# Mutating an antibody against ribosomal protein L13

The target is 50S ribosomal protein L13, a component of the large ribosomal subunit, or possibly one domain of it.

Target sequence: MTIIKTHTGTVITKDGPQVKKLHQTVRMWVVGKNEFYHKGTGRRHFAENTRRRLLLDTIKPIGVKHV

The binding site spans strands and loops, including target His23 to Met28, Lys33 to His38, and Arg44 to Arg52. The binder is an antibody Fv, numbered sequentially along each chain.

Starting design: VH: QVQLQESGPGLVKPSETLSLTCTVSGGSISDDDSLWGWIRQPPGKGLEWIGSIYSDESTKYNPSLKSRVTISVDTSKNQFSLKMNSMTAADTAVYYCARFQPEESVSPYIDVYVFFDYWGQGTLVTVSS VL: QSALTQPPSVSGAPGQRVAISCTGSSADVLAGLAVHWYQQLPRTAPKLLIYGNNKRSSGVPDRFSGSQSGTSASLVITGLQPEDEADYFCQSEPLYTYNLVFGTGTKVTVL

Predicted starting complex, target first:
Amino acid sequence: MTIIKTHTGTVITKDGPQVKKLHQTVRMWVVGKNEFYHKGTGRRHFAENTRRRLLLDTIKPIGVKHV
Amino acid sequence: QVQLQESGPGLVKPSETLSLTCTVSGGSISDDDSLWGWIRQPPGKGLEWIGSIYSDESTKYNPSLKSRVTISVDTSKNQFSLKMNSMTAADTAVYYCARFQPEESVSPYIDVYVFFDYWGQGTLVTVSS
Amino acid sequence: QSALTQPPSVSGAPGQRVAISCTGSSADVLAGLAVHWYQQLPRTAPKLLIYGNNKRSSGVPDRFSGSQSGTSASLVITGLQPEDEADYFCQSEPLYTYNLVFGTGTKVTVL
């Protein structure tokens, strides 16, 4: 199944900030296929006490250029 | 294929600390996508999730066990481990290591599934004086 | 753990249909959650059977099926075979906490 990414956002990782492509579900932002972040907090799903976080204020739609 | 194997002592004295290691082969713990975790099963009884870890060392623990459980990962050895303090006879069980992945749900009601897709063979840990 | 309740045992003759229920301890524990099922053959580790209520894991025969409605989920085995004699566990995670919870387990006996 091909997953279409609709937004970009910055994820704080152990290797520093990284810009990632996102798509969304009702409650989550999704990086790649299996990397889920809660829309309310930017925290990674099923993780506690982590610095890994999607910075919610960096999320922007991917632009579409009309021809 | 991903394979998991538990190792550690089969006998632990009451009040002592259990220490188990899971060695992963056929795949890499350093991938950020998967969770690696521990489940236990007392003889003749059901399954209990203990906790899990991502390769970035972030964890989630069963609240009933959290005060005495530590899970850690060593990506250089492709291993993850369990420490459980203050063992009692009630902790006698088969301990399984497992991999599970968060997976996007196609349901409108549930955003993500979490299930255990690869299991080790299990190791019996007996707590006895 | 009492969050997901299963019957202790069910039985059937070869070729028959058996069903295993998985019920939340309160009305809002299982509703809207995904349920996964594991088969545990004697003296072996559990094996994923069904995920996301009704999706079969790789290599699982189509005589195994799952469903979820309201506060209950069900695993159905049609055409029961002797090798289906095993323990079966459901698993889900309650909303908000996401703590993983297993069912109490059901022993399937083939008569």
């Amino acid at each position: 199944m091909t997953i279409i990414k609709t937004h970009t956002g910055t994820v704080i990782t152990k290797d520093g900030p990284q810009v990632k492509k996102l798509h969304q579900t009702v409650r989550m932002w999704v990086v790649g296929k299996n990397e889920f972040y809660h829309k309310g907090t930017g925290r990674r799903h099923f993780a506690e006490n982590t610095r890994r976080r999607l910075l919610l204020d960096t999320i922007k739609p991917i632009g579409v250029k009309h021809v | 294929q991903v394979q998991l194997q538990e190792s550690g002592p089969g006998l632990v004295k009451p009040s002592e600390t259990l220490s188990l290691t899971c060695t992963v082969s056929g795949g890499s713990i350093s991938d950020d996508d998967s969770l690696w975790g521990w489940i236990r099963q007392p003889p003749g009884k059901g399954l209990e999730w203990i906790g899990s870890i991502y390769s970035d060392e972030s964890t989630k623990y069963n609240p009933s066990l959290k005060s005495r459980v530590t899970i850690s990962v060593d990506t250089s050895k492709n291993q993850f481990s369990l420490k459980m303090n203050s063992m009692t006879a009630a902790d006698t069980a088969v301990y399984y290591c497992a991999r599970f992945q968060p997976e996007e749900s196609v349901s409108p009601y549930i955003d993500v599934y979490v299930f255990f897709d690869y299991w080790g063979q299990g190791t019996l840990v007996t707590v006895s004086s | 753990q009492s969050a997901l309740t299963q019957p202790p045992s069910v039985s059937g003759a070869p070729g028959q249909r058996v069903a295993i229920s998985c019920t939340g301890s309160s009305a809002d524990v299982l509703a809207g959650l995904a349920v996964h099922w594991y088969q545990q053959l004697p003296r072996t580790a559990p094996k994923l059977l069904i995920y996301g209520n009704n999706k079969r894991s790789s290599g699982v025969p189509d005589r195994f099926s799952g469903s979820q409605s309201g506060t209950s989920a069900s695993l159905v085995i049609t055409g029961l075979q002797p090798e289906d004699e095993a323990d079966y566990f459901c698993q889900s995670e309650p909303l908000y906490t996401y703590n993983l919870v297993f069912g109490t387990g059901t022993k399937v006996t083939v008569l």

All structures and outcomes here are computed, and none is measured. Each design is compared with the template, the best design up to that point.

## Heavy-chain D56N and S58T

Q: What do D56N and S58T do in CDR-H2?

A: This design is a much poorer predicted binder and is dropped. In the template, Asp56 forms a salt bridge with target Arg52, and Ser58 rests against target Thr50. Asparagine removes the charge and threonine adds a branch, but the mutant cannot be placed reliably, so the cause is unclear.

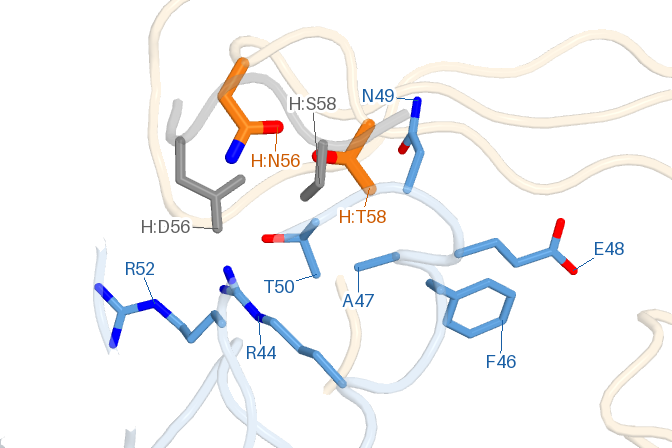
Heavy-chain D56N and S58T near target Arg44, Thr50 and Arg52, with old side chains gray, new ones orange and target residues blue. The close-ups each come from a single predicted structure, whose polar contacts are dashed; the text follows the consensus of the predictions, so the two can differ.

## Heavy-chain F100M and E104K

Q: How does CDR-H3 take F100M and E104K?

A: The modelled interaction gets weaker, so the template stays. Met100 reaches target Phe46, whereas Phe100 has no consistent partner. However, Lys104 gives up the glutamate's hydrogen bond to target His23 and its packing against Thr25 and Phe36. That loss may outweigh the gain.

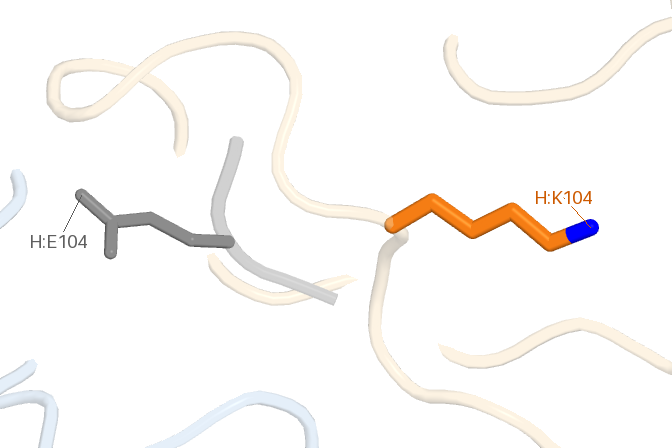
Heavy-chain E104K, with the old binder overlaid on the new pose and no target residue near enough to draw.

## Heavy-chain D33E and F100Y

Q: What follows from D33E in CDR-H1 with F100Y?

A: The pair is predicted to destabilize the complex and is discarded. Asp33 lies against target Asn34, near the negative Glu35. The longer Glu33 hydrogen-bonds with target Lys33 and Asn34, and Tyr100 also meets Asn34. These added contacts do not explain the decline.

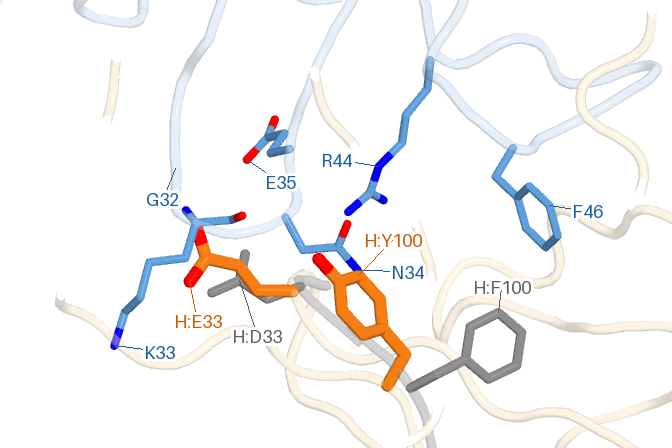
Heavy-chain D33E and F100Y beside target Lys33, Asn34 and Glu35.

## Heavy-chain E103R and Y109R

Q: What happens when E103R and Y109R put arginines in CDR-H3?

A: The result is a better predicted binder and becomes the template. Before and after, position 103 only grazes target Asn34 and Phe36, and position 109 only grazes target Arg27. Heavy-chain Val112 gains contact with target Met28, so the benefit may be indirect.

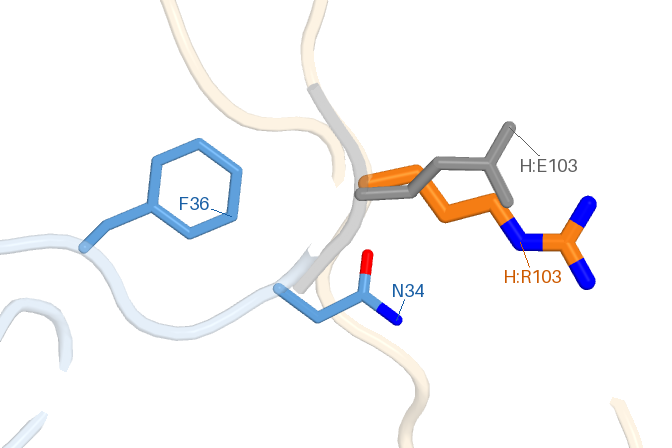
Heavy-chain E103R near target Asn34 and Phe36.

## Heavy-chain D33N and P102I

Q: How do D33N and P102I change the complex?

A: They are predicted to stabilize it, and both are carried forward. Asp33 contacts target Asn34, while neutral Asn33 hydrogen-bonds with Asn34, Glu35 and Arg44. Pro102 contacts target Phe36, while Ile102 also meets Asn34, His45 and Phe46. Unlike proline, isoleucine has a backbone NH, which may enable its new backbone pairing with Asn34. Either mutation, or both, could be responsible.

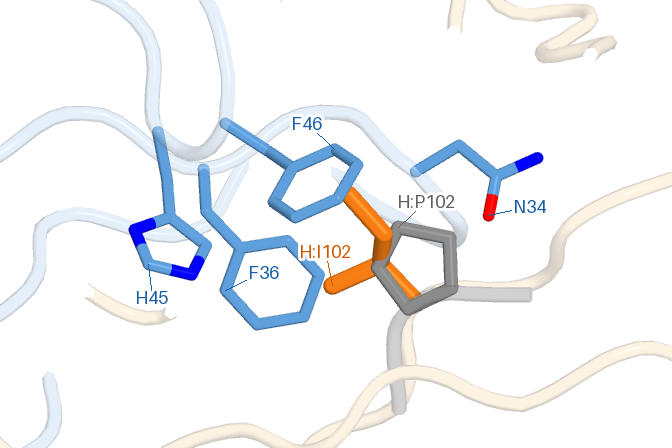
Heavy-chain P102I among target Asn34, Phe36, His45 and Phe46.

## Heavy-chain F100L

Q: What does F100L do alone?

A: The modelled interaction gets stronger, and this is the new template. Phe100 by now contacts target Phe46, and so does Leu100. With the partner unchanged, the smaller, nonaromatic side chain presumably fits the space more comfortably.

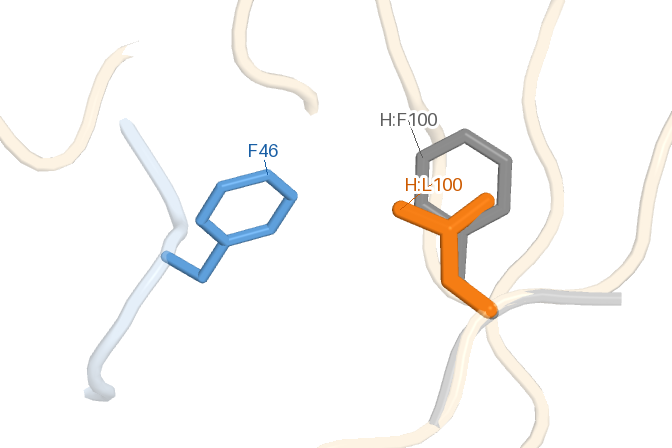
Heavy-chain F100L next to target Phe46.

## Heavy-chain L35N and E104I

Q: What comes of L35N in CDR-H1 plus E104I?

A: They are predicted to destabilize the complex severely, and neither is kept. No dependable structure emerges. Asparagine replaces the nonpolar leucine beside target Phe46, and isoleucine cannot reproduce the glutamate's hydrogen bond to target His23. Either could be costly.

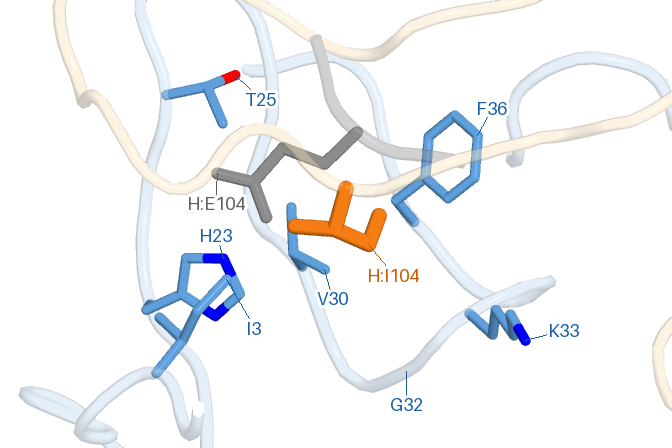
Heavy-chain E104I with target His23, Thr25 and Phe36.

## Heavy-chain S58D and V114I

Q: How does S58D fare with V114I in CDR-H3?

A: Predicted binding is about unchanged, so the template stands. Asp58 keeps the serine's hydrogen bond to target Thr50 and adds a salt bridge to Arg44. Ile114, like valine, rests against target Phe46. Meanwhile, heavy-chain Asp32 loses its links to target Lys14 and Arg44, perhaps cancelling the gain.

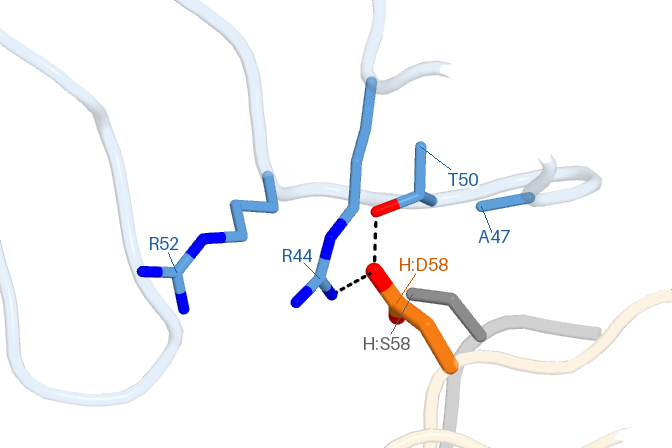
Heavy-chain S58D near target Arg44, Thr50 and Arg52.

## Heavy-chain V114I

Q: And V114I by itself?

A: The modelled interaction holds level, and the mutation is not retained. Both side chains contact target Phe46, suggesting that an extra carbon is accommodated without adding much.

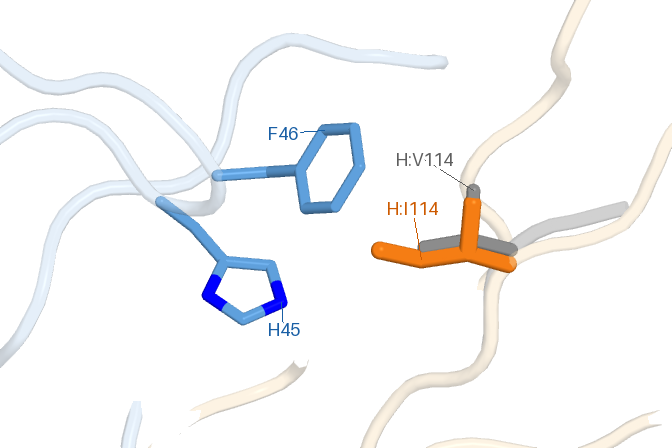
Heavy-chain V114I beside target His45 and Phe46.

## Heavy-chain S58D and light-chain Y98S

Q: What if S58D accompanies Y98S in CDR-L3?

A: Predicted stability scarcely moves, and the template remains. Asp58 again gains target Arg44 while heavy-chain Asp32 loses it. Light-chain Ser98 gives up the tyrosine's contact with target His45, which therefore seems dispensable in this combination.

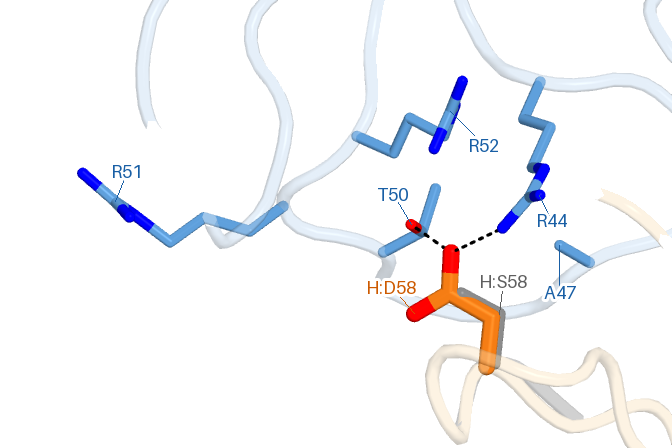
Heavy-chain S58D with target Arg44, Ala47 and Thr50.

## Heavy-chain S30G and V114I

Q: What is the effect of S30G in CDR-H1 with V114I?

A: This is an equivalent predicted binder and is set aside. Neither serine nor glycine at position 30 engages the target consistently, and Ile114 preserves the contact with target Phe46. A few hydrogen bonds elsewhere disappear without evident cost.

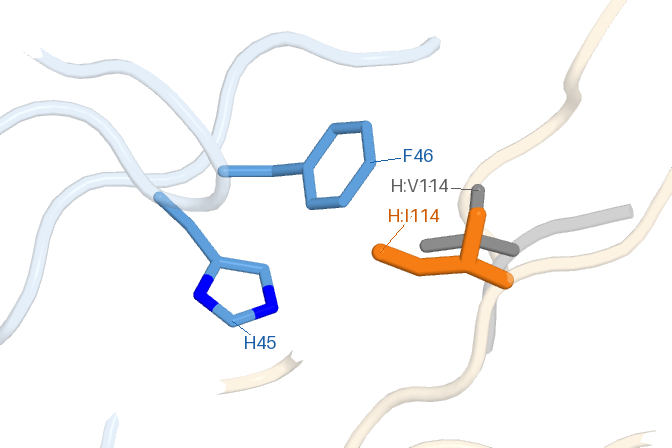
Heavy-chain V114I near target His45 and Phe46.

## Heavy-chain Y54R

Q: How does CDR-H2 respond to Y54R?

A: The modelled interaction weakens, so tyrosine stays. Tyr54 lies against target Arg44 and Ala47 and hydrogen-bonds to the His45 backbone. Arg54 bonds to the target backbone at Asn34, His45 and Phe46, but loses Ala47 and brings positive charge next to Arg44. Repulsion and loss of the ring probably outweigh the added bonds.

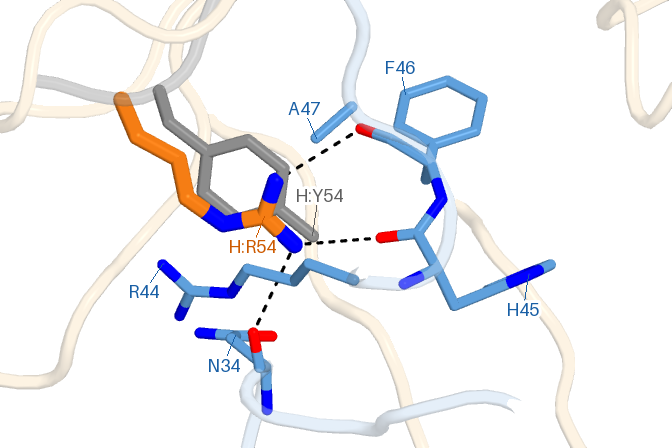
Heavy-chain Y54R among target Asn34, Arg44, His45, Phe46 and Ala47.

## Heavy-chain L35Y and Y61H

Q: What results from L35Y with Y61H in CDR-H2?

A: A far poorer predicted binder results, and it is dropped. Tyr35 keeps the leucine's contact with target Phe46, reaches Asn34, and hydrogen-bonds to Arg44 and the His45 backbone. Position 61 only brushes target Glu48 either way. Heavy-chain Asp32 and Asn33 lose contacts, so the bulky ring may disturb CDR-H1, though Y61H could also contribute.

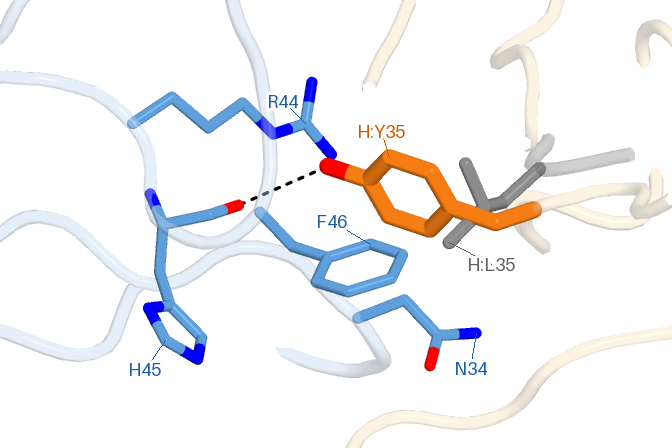
Heavy-chain L35Y beside target Asn34, Arg44, His45 and Phe46.

## Heavy-chain D31E and R103E

Q: Where do D31E in CDR-H1 and R103E lead?

A: The modelled interaction stays much the same, as does the template. Position 31 has no lasting partner in either form. Glu103 turns the arginine's charge clash with target Lys33 into a salt bridge, while heavy-chain Asp32 loses its bridge to target Lys14. The tie suggests that Arg103 is not essential.

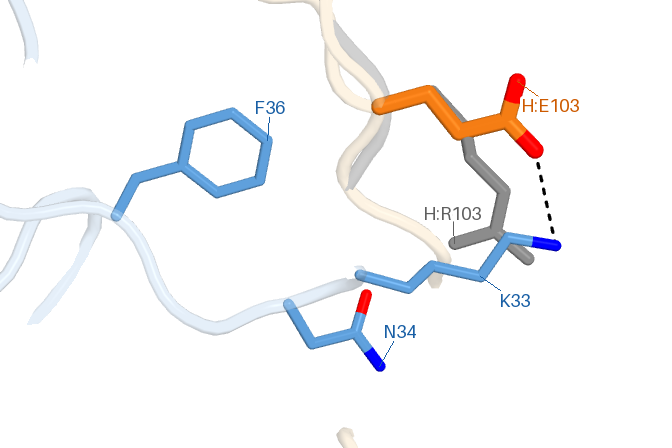
Heavy-chain R103E near target Lys33, Asn34 and Phe36.

## Heavy-chain template with light-chain L95K

Q: What does L95K do in CDR-L3?

A: It leaves predicted stability about level and is not adopted. Leu95 just skims target Arg27, and Lys95 places a positive charge near it. Any repulsion seems small, perhaps because this position is peripheral.

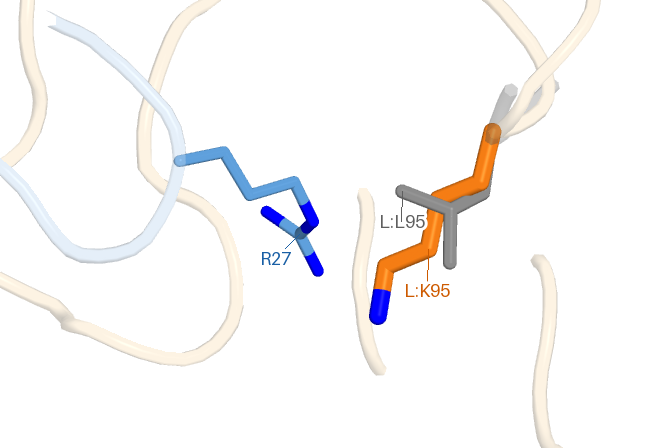
Light-chain L95K near target Arg27.

## Heavy-chain D56Q and light-chain L100V

Q: How do D56Q and the CDR-L3 mutation L100V combine?

A: They give a comparable predicted binder, and the template is retained. Heavy-chain Gln56 trades the aspartate's salt bridges with target Arg44 and Arg52 for contact with Lys14. Light-chain Val100 still meets target Phe46. Lost charge alone is thus a doubtful explanation for the earlier D56N and S58T result.

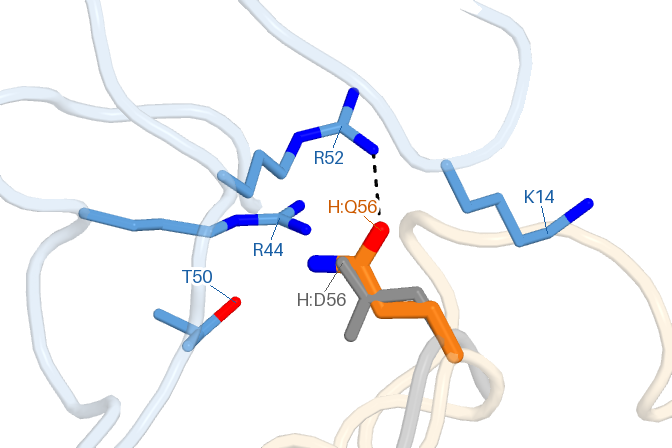
Heavy-chain D56Q with target Lys14, Arg44 and Arg52.

## Heavy-chain S52L

Q: What does S52L bring to CDR-H2?

A: It is predicted to destabilize the complex and is left out. Ser52 hardly reaches target Phe46, whereas Leu52 sits against it. Heavy-chain Asp32 loses its links to target Lys14 and Arg44, but it also does so in neutral designs. Crowding around Phe46 is a plausible cause.

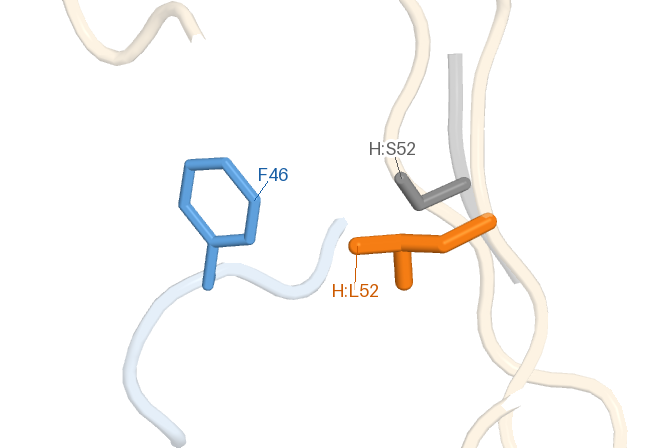
Heavy-chain S52L against target Phe46.

## What this target wants

The best design carries heavy-chain D33N, F100L, P102I, E103R and Y109R. It is a far better predicted binder than the start, with a confidently modelled interface.

Final design: VH: QVQLQESGPGLVKPSETLSLTCTVSGGSISDDNSLWGWIRQPPGKGLEWIGSIYSDESTKYNPSLKSRVTISVDTSKNQFSLKMNSMTAADTAVYYCARLQIRESVSPRIDVYVFFDYWGQGTLVTVSS VL: QSALTQPPSVSGAPGQRVAISCTGSSADVLAGLAVHWYQQLPRTAPKLLIYGNNKRSSGVPDRFSGSQSGTSASLVITGLQPEDEADYFCQSEPLYTYNLVFGTGTKVTVL

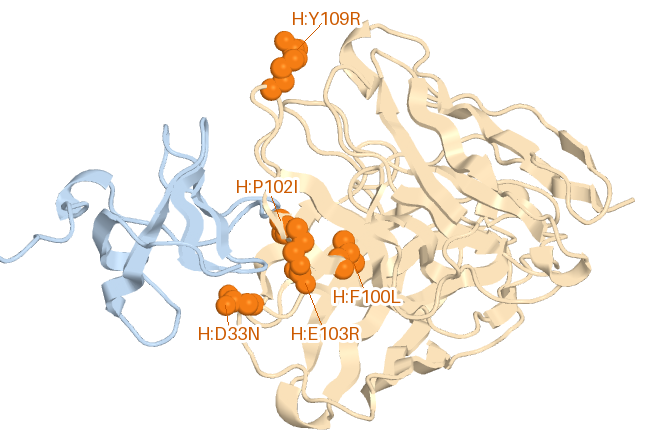
The whole final complex, target pale blue and binder pale orange, with side chains that differ from the start as orange spheres.

The predictions favor a snug nonpolar setting for target Phe46, supplied by heavy-chain Leu35, Trp49, Leu100 and Val114, and light-chain Leu100. Leucine is preferred to phenylalanine at heavy-chain 100, while valine and isoleucine serve equally at 114. Beside target Asn34, they favor neutral, polar heavy-chain Asn33 together with Ile102, which offers both backbone hydrogen bonding and packing.

Polar contacts complete the modelled interface. Heavy-chain Glu104 engages target His23, Asp111 holds target Thr25 to Met28, and Lys60 and Lys66 pair with target Glu48. Heavy-chain Asp32 and Asp56 face target Arg52, although position 56 can be neutral. Heavy-chain Arg103 and Arg109 help as a pair for unclear reasons.

On the heavy chain, the predictions argue against replacing aromatic Tyr54 with arginine or enlarging Ser52 to leucine. They also discourage changing Leu35 or Glu104, though those are only mutated in pairs. Extra contacts alone do not make a better predicted binder.